Designing a nanobody against a pentapeptide repeat protein

How does a binder hold a surface where greasy side chains lie among acids, amides and a histidine? It must cover the hydrophobic patch while giving nearby polar groups partners to replace the water they lose. That is the problem at this site on a pentapeptide repeat-containing protein from Carboxylicivirga.

Target: MIRPYFEEQDYQGIDFTLEELSQGEYENCLFTNCKMAEICLSNHQFTDCQFINCDFSNAQITHTVFKDVRFKDCKLMGLQFNECNELFFSASFDNCQLPLASFYKRKLKNCAFINCQLHEVDFAECDLSKTKFVDCDLSNALFDNTNLSKVDMSSSYNFTIDPERNNINKAQFSNDQLIGLLGKYQLTVKQ

Starting nanobody: EVQLLESGGGEVQPGGSLRLSCAASGFTVSDALMSWYRQAPGKQREWVSTISTVGSTYYAESVKGRFTISRDNAKNTLYLQMSSLRAEDTAVYYCAKSRYPRRLFLFEGDYYWGQGTLVTVKP

A model of the two together, with the target as the first chain:
């Protein structure tokens, strides 16, 4: 049986932990106030979809297709985006919470994080050189062998980035967050 | 060798409290992402709470405000303090260690599991 195709559907207030989201391809669909915590999305493809105020906490997204997807006001705790379908991955995150999510080894071309909580996110071995960060909280996010060249980090905060293990050439930082580049030296900073 | 031994389950009245313990060996609890899961009769195992290696705590919406995860590094023990217990909290509670220090698991094979401890909230 060929997988179903759903186009321009509007899913509002549905608890998909109780009512199964059909496996298949979703194009230009809107999901608003939906619960998707801990569900399996491995057989789902989303193209040009928008998720508003949805809870994906600990959802299984191995092999899931996210192409040109927008997340707004979503809870995305623990999502392993490093295990999504790589060839077409493109997503933006606006006012989302992504603690413990992973983008390990991903090139985040055409991806944006705006006003996001990125606590303990794994950005190790990522290419973030074409990634947008605006007003993001990067407390305990992992940067290791990460390409941050030319990235504008000037509105983002609480990061710790070792310049000797990461590429920060021509990256932009705010003055008050520069201490995050010196965390391994355990400096005492006096005014 | 990783071992997890839960204790502290039992019967309790609605609105009551229990503290579950998980004694760990073969690793240091503060170096691991540690979680509690539960499985009610006839239901799938569900995530309850996680404490990360840096000490940040996370909770399922169904237990937020009522349950508190913590650890005692000197005793190498994970705890779940449960209060305001309800009938729907009746389940076998499992202590779980992720095989990865910064990743929540996608599959049961990504965890080391304890044997579980039964919590029964009387109707």

Numbering runs sequentially along each chain, without an antibody scheme. Every structure here, like every gain, loss or tie, is a computed estimate rather than a measurement.

At the start, the binder's CDR2 loop faces target Glu120, its CDR3 loop reaches from target Gln60 to Leu142, and several of its hydrophobic side chains cover target Met77, Pro99 and Leu100. Each mutant is built from and compared with the reference, the best design so far. All edits are in the binder.

What happens when Val54Ala and Arg103Gly trim a valine resting on target Glu120 and Asn140 and an arginine lying against target Gln80? The mutant scores far below the reference. It has no reliable predicted placement, so its contacts cannot be read. Lost packing or a looser CDR3 could be responsible, but the edits are not separated.

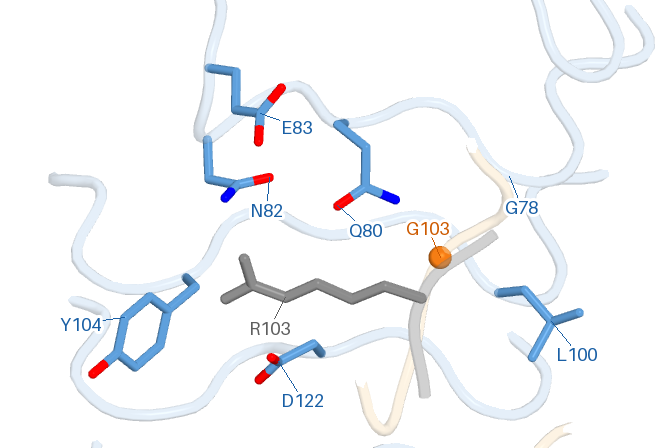
Arg103Gly near target Gln80, Glu83 and Asp122, with the old side chain gray, the new residue orange and the target's residues blue. Each close-up shows one of several predicted models, with close polar atoms joined by dashes; the discussion ignores those that don't recur across predictions.

Binder Tyr58 covers target Met77, Pro99 and Leu100 and hydrogen bonds to target Glu120, so how does Tyr58Leu fare? It scores about level with the reference and is not kept. Leucine retains Met77 and Pro99 only. Binder Leu33 also leaves target Leu100, and binder Trp47 loses its backbone hydrogen bond to target Glu38. The tie is hard to explain from these losses, though hydrophobic cover may be this position's main job.

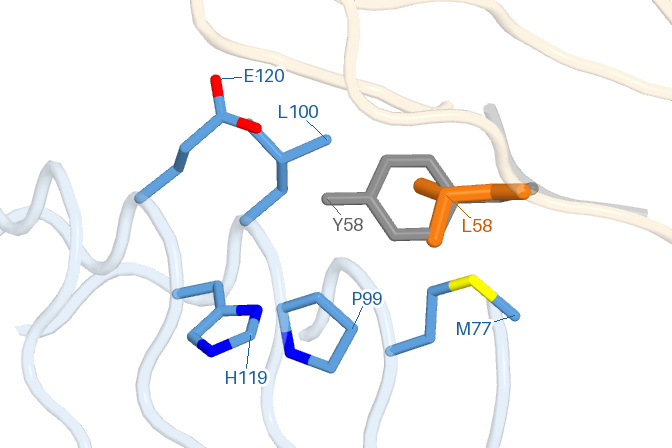
Tyr58Leu beside target Met77, Pro99, Leu100 and Glu120.

What does Val54Arg do, putting a positive charge where valine meets target Glu120 and Asn140? The result falls far below the reference, with no dependable binding geometry. Although an acid is nearby, arginine is probably too large for the space.

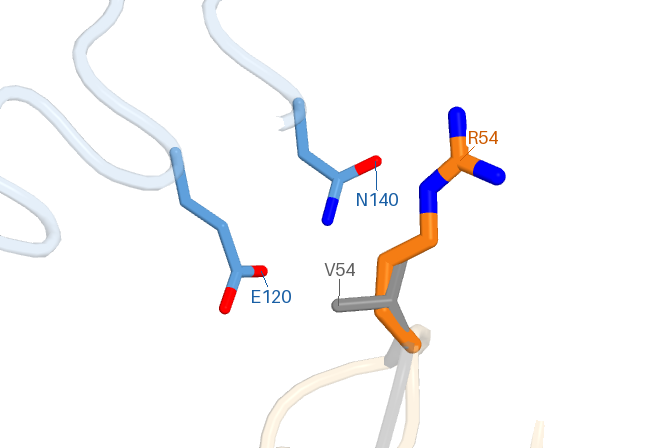
Val54Arg beside target Glu120 and Asn140.

How does the binder respond to Val54Leu, at the contact with target Glu120 and Asn140, together with Tyr58Arg, which replaces the ring over the hydrophobic patch? This mutant scores far below the reference, and its position on the target is uncertain. A charge on greasy residues is plausibly costly, and leucine may crowd its neighbours, but neither edit can be singled out.

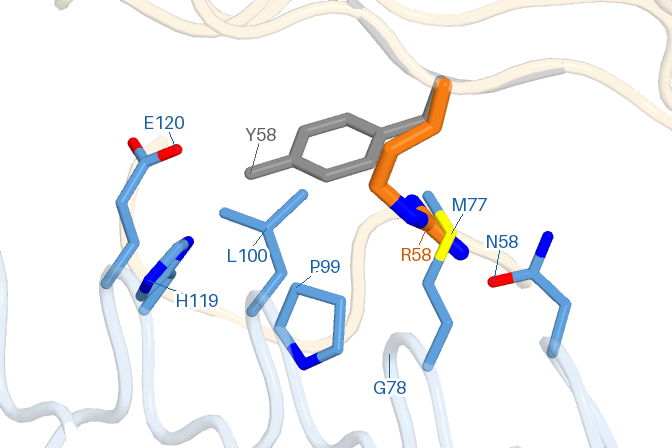
Tyr58Arg, laid onto the earlier design's pose, near target Met77, Pro99, Leu100 and Glu120.

What follows when Ser52Ala removes the hydroxyl that hydrogen bonds to target Glu120? The mutant scores below the reference. Alanine only grazes Glu120. Because little besides the hydroxyl changes, the lost bond is the likely cause.

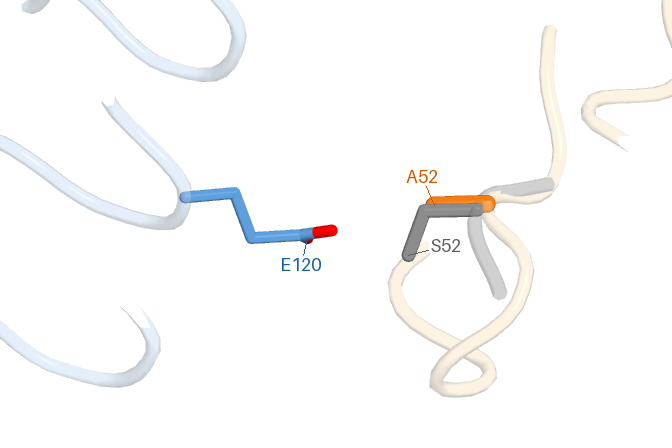
Ser52Ala beside target Glu120.

Where does the design land with Tyr58Met, replacing the ring that meets the hydrophobic patch and target Glu120, plus Arg103Gln, replacing the arginine against target Gln80? It lands far below the reference, and no trustworthy complex emerges. Methionine is greasy but lacks the ring and hydroxyl, while glutamine gives up reach and charge. Either edit, or both, could matter.

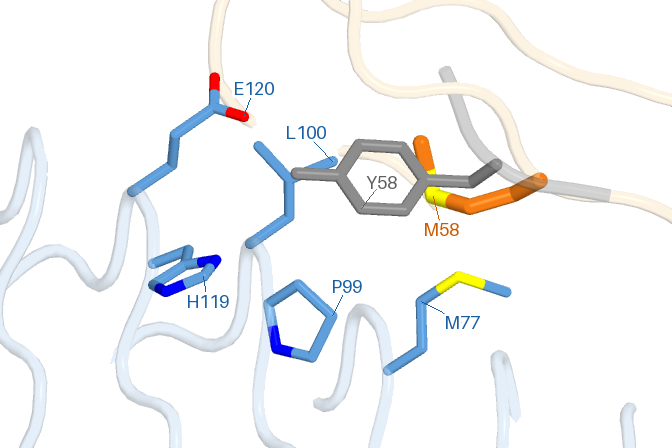
Tyr58Met beside target Met77, Pro99, Leu100 and Glu120.

What if Ser52Tyr moves the hydroxyl that bonds to target Glu120 onto the end of an aromatic ring? The mutant scores far below the reference and cannot be placed with confidence. Taken with the alanine result, this suggests that the position needs a hydrogen bond donor that is also small.

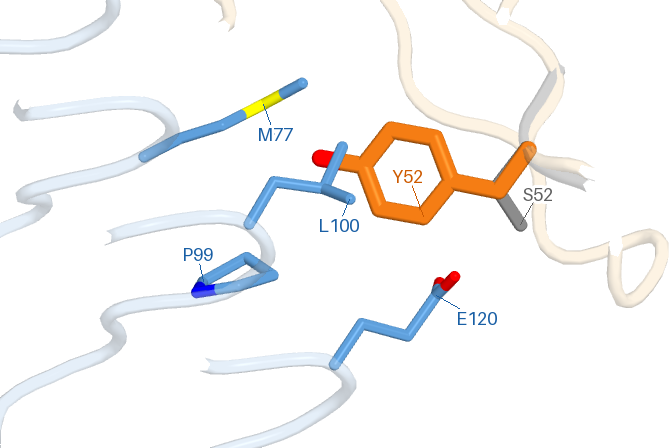
Ser52Tyr, laid onto the earlier design's pose, near target Met77, Pro99, Leu100 and Glu120.

How does Val54Ala, at the contact with target Glu120 and Asn140, combine with Leu106Gly, which removes a leucine that just brushes target Gln60? The pair scores about the same as the reference and is not adopted. Both new residues make only faint contact with those partners. Unless the edits offset each other, valine's packing is dispensable, which points toward Arg103Gly as the main liability in the first mutant.

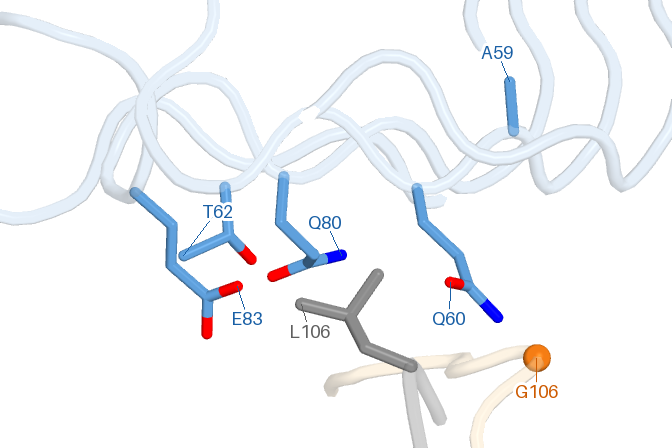
Leu106Gly near target Ala59, Gln60 and Thr62.

What does Arg103Gln do alone, in place of the arginine lying on target Gln80? It scores below the reference. Glutamine only skims target Gln80 and Asn82. Binder Leu33 also loses target Leu100, and binder Arg102 loses its hydrogen bond to the backbone of target Asn140. Arginine's length or charge therefore seems to help seat the wider interface.

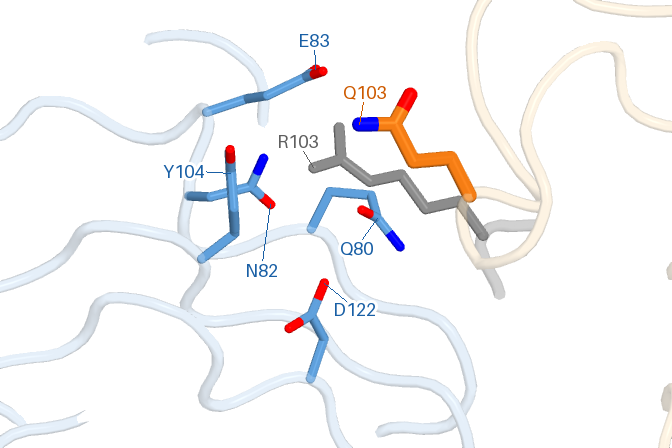
Arg103Gln near target Gln80, Asn82 and Glu83.

Binder Ser56 has only a glancing contact with target Glu120, so what comes of Ser56Glu? The mutant scores above the reference and takes its place. The glutamate rests against target His119 and hydrogen bonds to both it and target Asn140. These contacts apparently outweigh the repulsion expected from Glu120 close by.

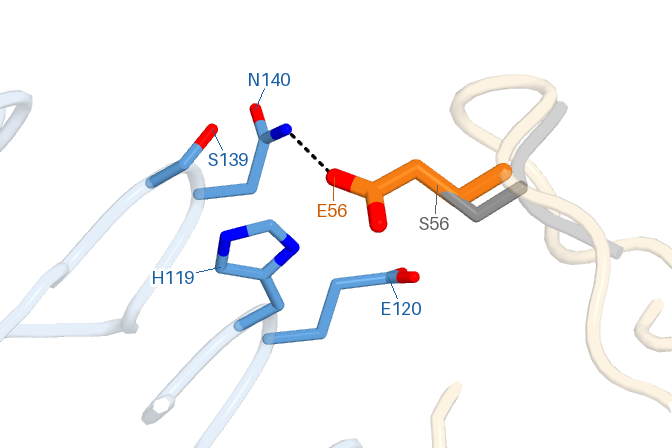
Ser56Glu beside target His119, Glu120 and Asn140.

What happens when Glu56Asp shortens the acid that reaches target His119 and Asn140, while Phe107Tyr adds a hydroxyl to the ring against target Gln60? Together they score below the reference. Aspartate loses both partners but stays near the negative charge of target Glu120, and tyrosine hardly meets target Gln60 and Thr62. Either change could contribute.

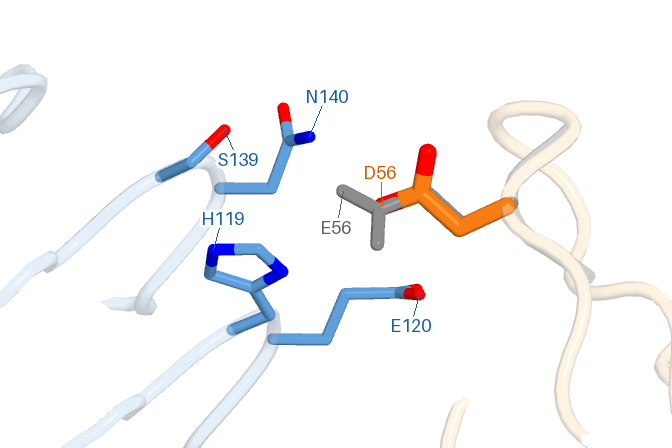
Glu56Asp beside target His119, Glu120 and Asn140.

How does Thr53Val fare, at a CDR2 position with no consistent target contact? Mutant and reference score about alike, so threonine stays. Valine finds no lasting partner either, and exchanging a hydroxyl for a methyl here presumably disturbs little.

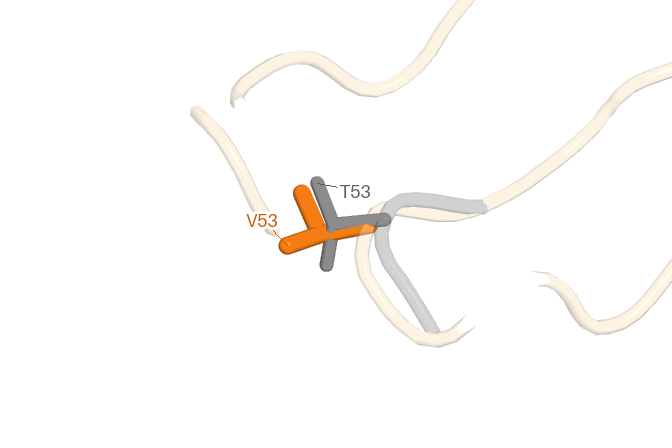
Thr53Val, with no target residue close enough to draw.

What is the effect of Glu56Asp by itself, at the residue bonded to target His119 and Asn140? It scores below the reference. Again the bonds disappear while the acid remains near target Glu120. One methylene shorter, aspartate seems to pay the electrostatic cost without reaching the partners that repay it. Phe107Tyr is thus not needed to produce a drop.

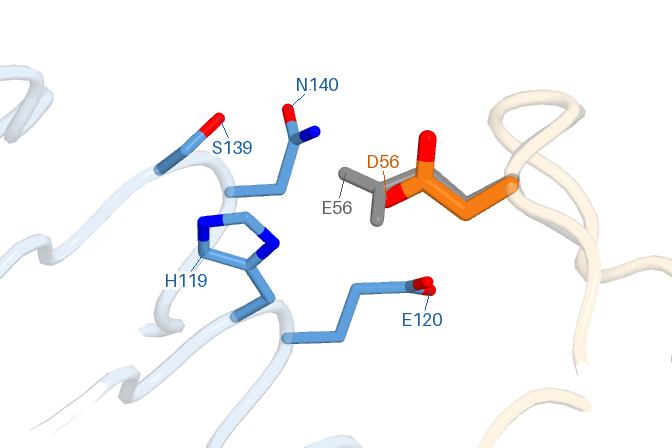
Glu56Asp among target His119, Glu120, Ser139 and Asn140.

What results from Ser52Arg, replacing a hydrogen bond donor to target Glu120, along with Val54Thr, adding polarity against target Glu120 and Asn140? The mutant scores far below the reference, with no convincing docked arrangement. Crowding by arginine would fit the Ser52Tyr result, but threonine's share is unknown.

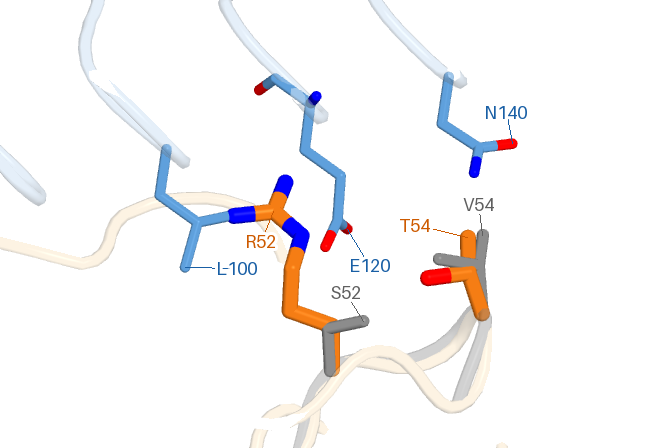
Val54Thr and Ser52Arg, laid onto the earlier design's pose, near target Leu100, Glu120 and Asn140.

What does Phe105Pro do, at a CDR3 residue with no regular partner on the target? It scores above the reference and is carried forward with Glu56. Proline makes no steady contact either, while binder Leu104 leaves target Met77 and binder Phe107 leaves target Gln60. The contacts do not explain the gain. Proline restricts the backbone and may favor a useful loop shape.

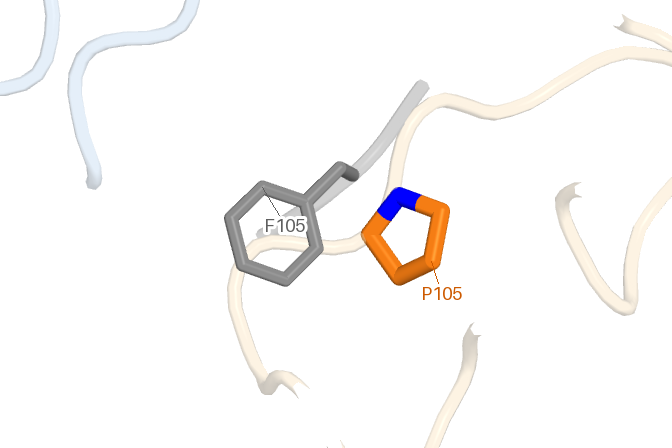
Phe105Pro, with no target residue close enough to draw.

How does the design respond to Val54Ala, against target Glu120 and Asn140, combined with Glu56Ser, which removes a glutamate now resting on and bonded to target His119? It scores below the reference. Alanine makes only slight contact, and serine hydrogen bonds to Glu120 instead of His119. Since Val54Ala is tolerated alongside Leu106Gly, losing the glutamate is the likelier cause, though it is not isolated here.

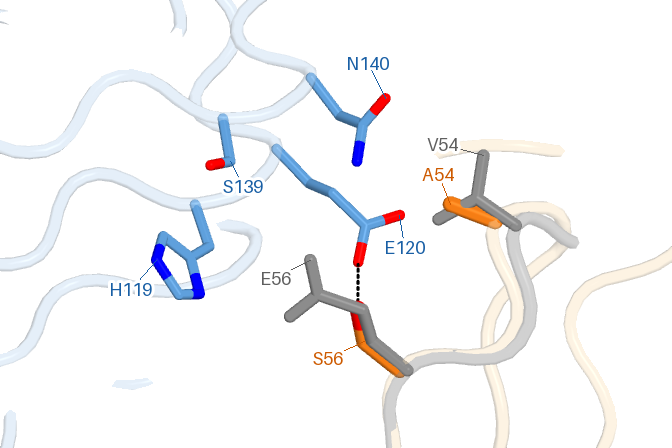
Glu56Ser and Val54Ala beside target His119, Glu120 and Asn140.

What comes of pairing Thr53Val, still without a steady target partner, with Leu106Asn, at a leucine that now lies against target Gln60? The mutant scores above the reference, and both edits are kept. Valine stays out of regular contact, whereas asparagine retains Gln60 and adds a hydrogen bond to the backbone of target Asn58. That bond plausibly anchors CDR3, and the earlier tie for Thr53Val alone points to asparagine, although that test uses a different reference.

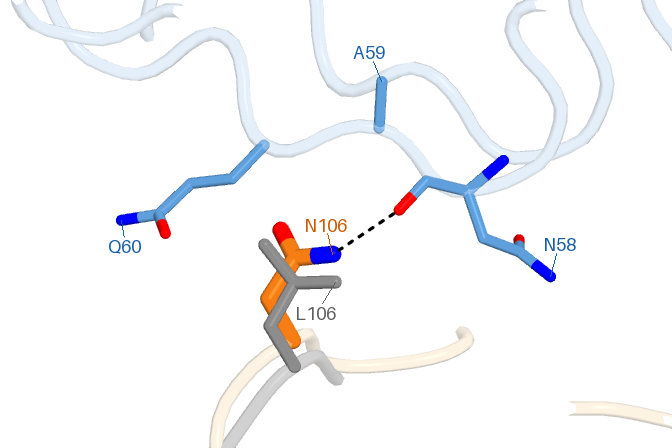
Leu106Asn beside target Asn58, Ala59 and Gln60.

The best design overall carries Thr53Val, Ser56Glu, Phe105Pro and Leu106Asn. It scores far above the start, and its interface is predicted with confidence.

Final nanobody: EVQLLESGGGEVQPGGSLRLSCAASGFTVSDALMSWYRQAPGKQREWVSTISVVGETYYAESVKGRFTISRDNAKNTLYLQMSSLRAEDTAVYYCAKSRYPRRLPNFEGDYYWGQGTLVTVKP

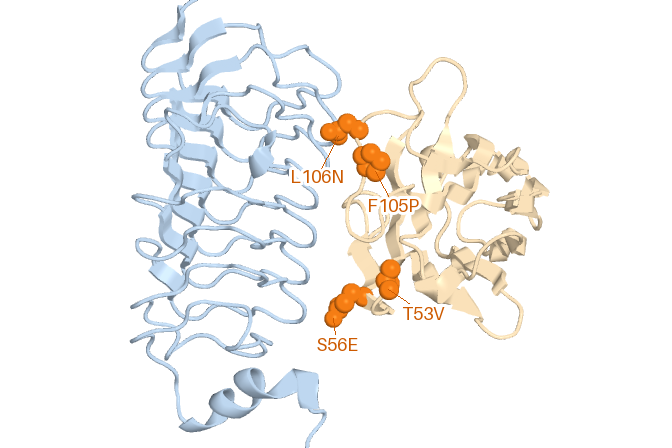
The whole final complex, with the target pale blue, the binder pale orange and side chains that differ from the start as orange spheres.

The predictions favor a binder that offers hydrogen bonds to target Glu120 and covers the neighbouring hydrophobic patch. Binder Ser52 supplies a small donor, and binder Tyr58 does both jobs, although leucine is tolerated there. Binder Leu33 and Trp47 complete the cover, and binder Glu61 forms a salt bridge with target Lys75. Binder position 54 suits a compact nonpolar residue. Position 56 favors glutamate over serine or aspartate, though in the final model it lies against target Glu120 without its earlier hydrogen bonds, so the reason remains uncertain.

In CDR3, the favored binder has Arg102 bonded to the target backbone at Glu120 and Asn140, and Arg103 lying on target Gln80 and pairing with target Glu83. It also has proline at 105 and an amide at 106 that reaches the target backbone. The predictions argue against bulky residues at binder position 52 or loss of its hydroxyl, arginine at 54, and shorter side chains at 56 or 103.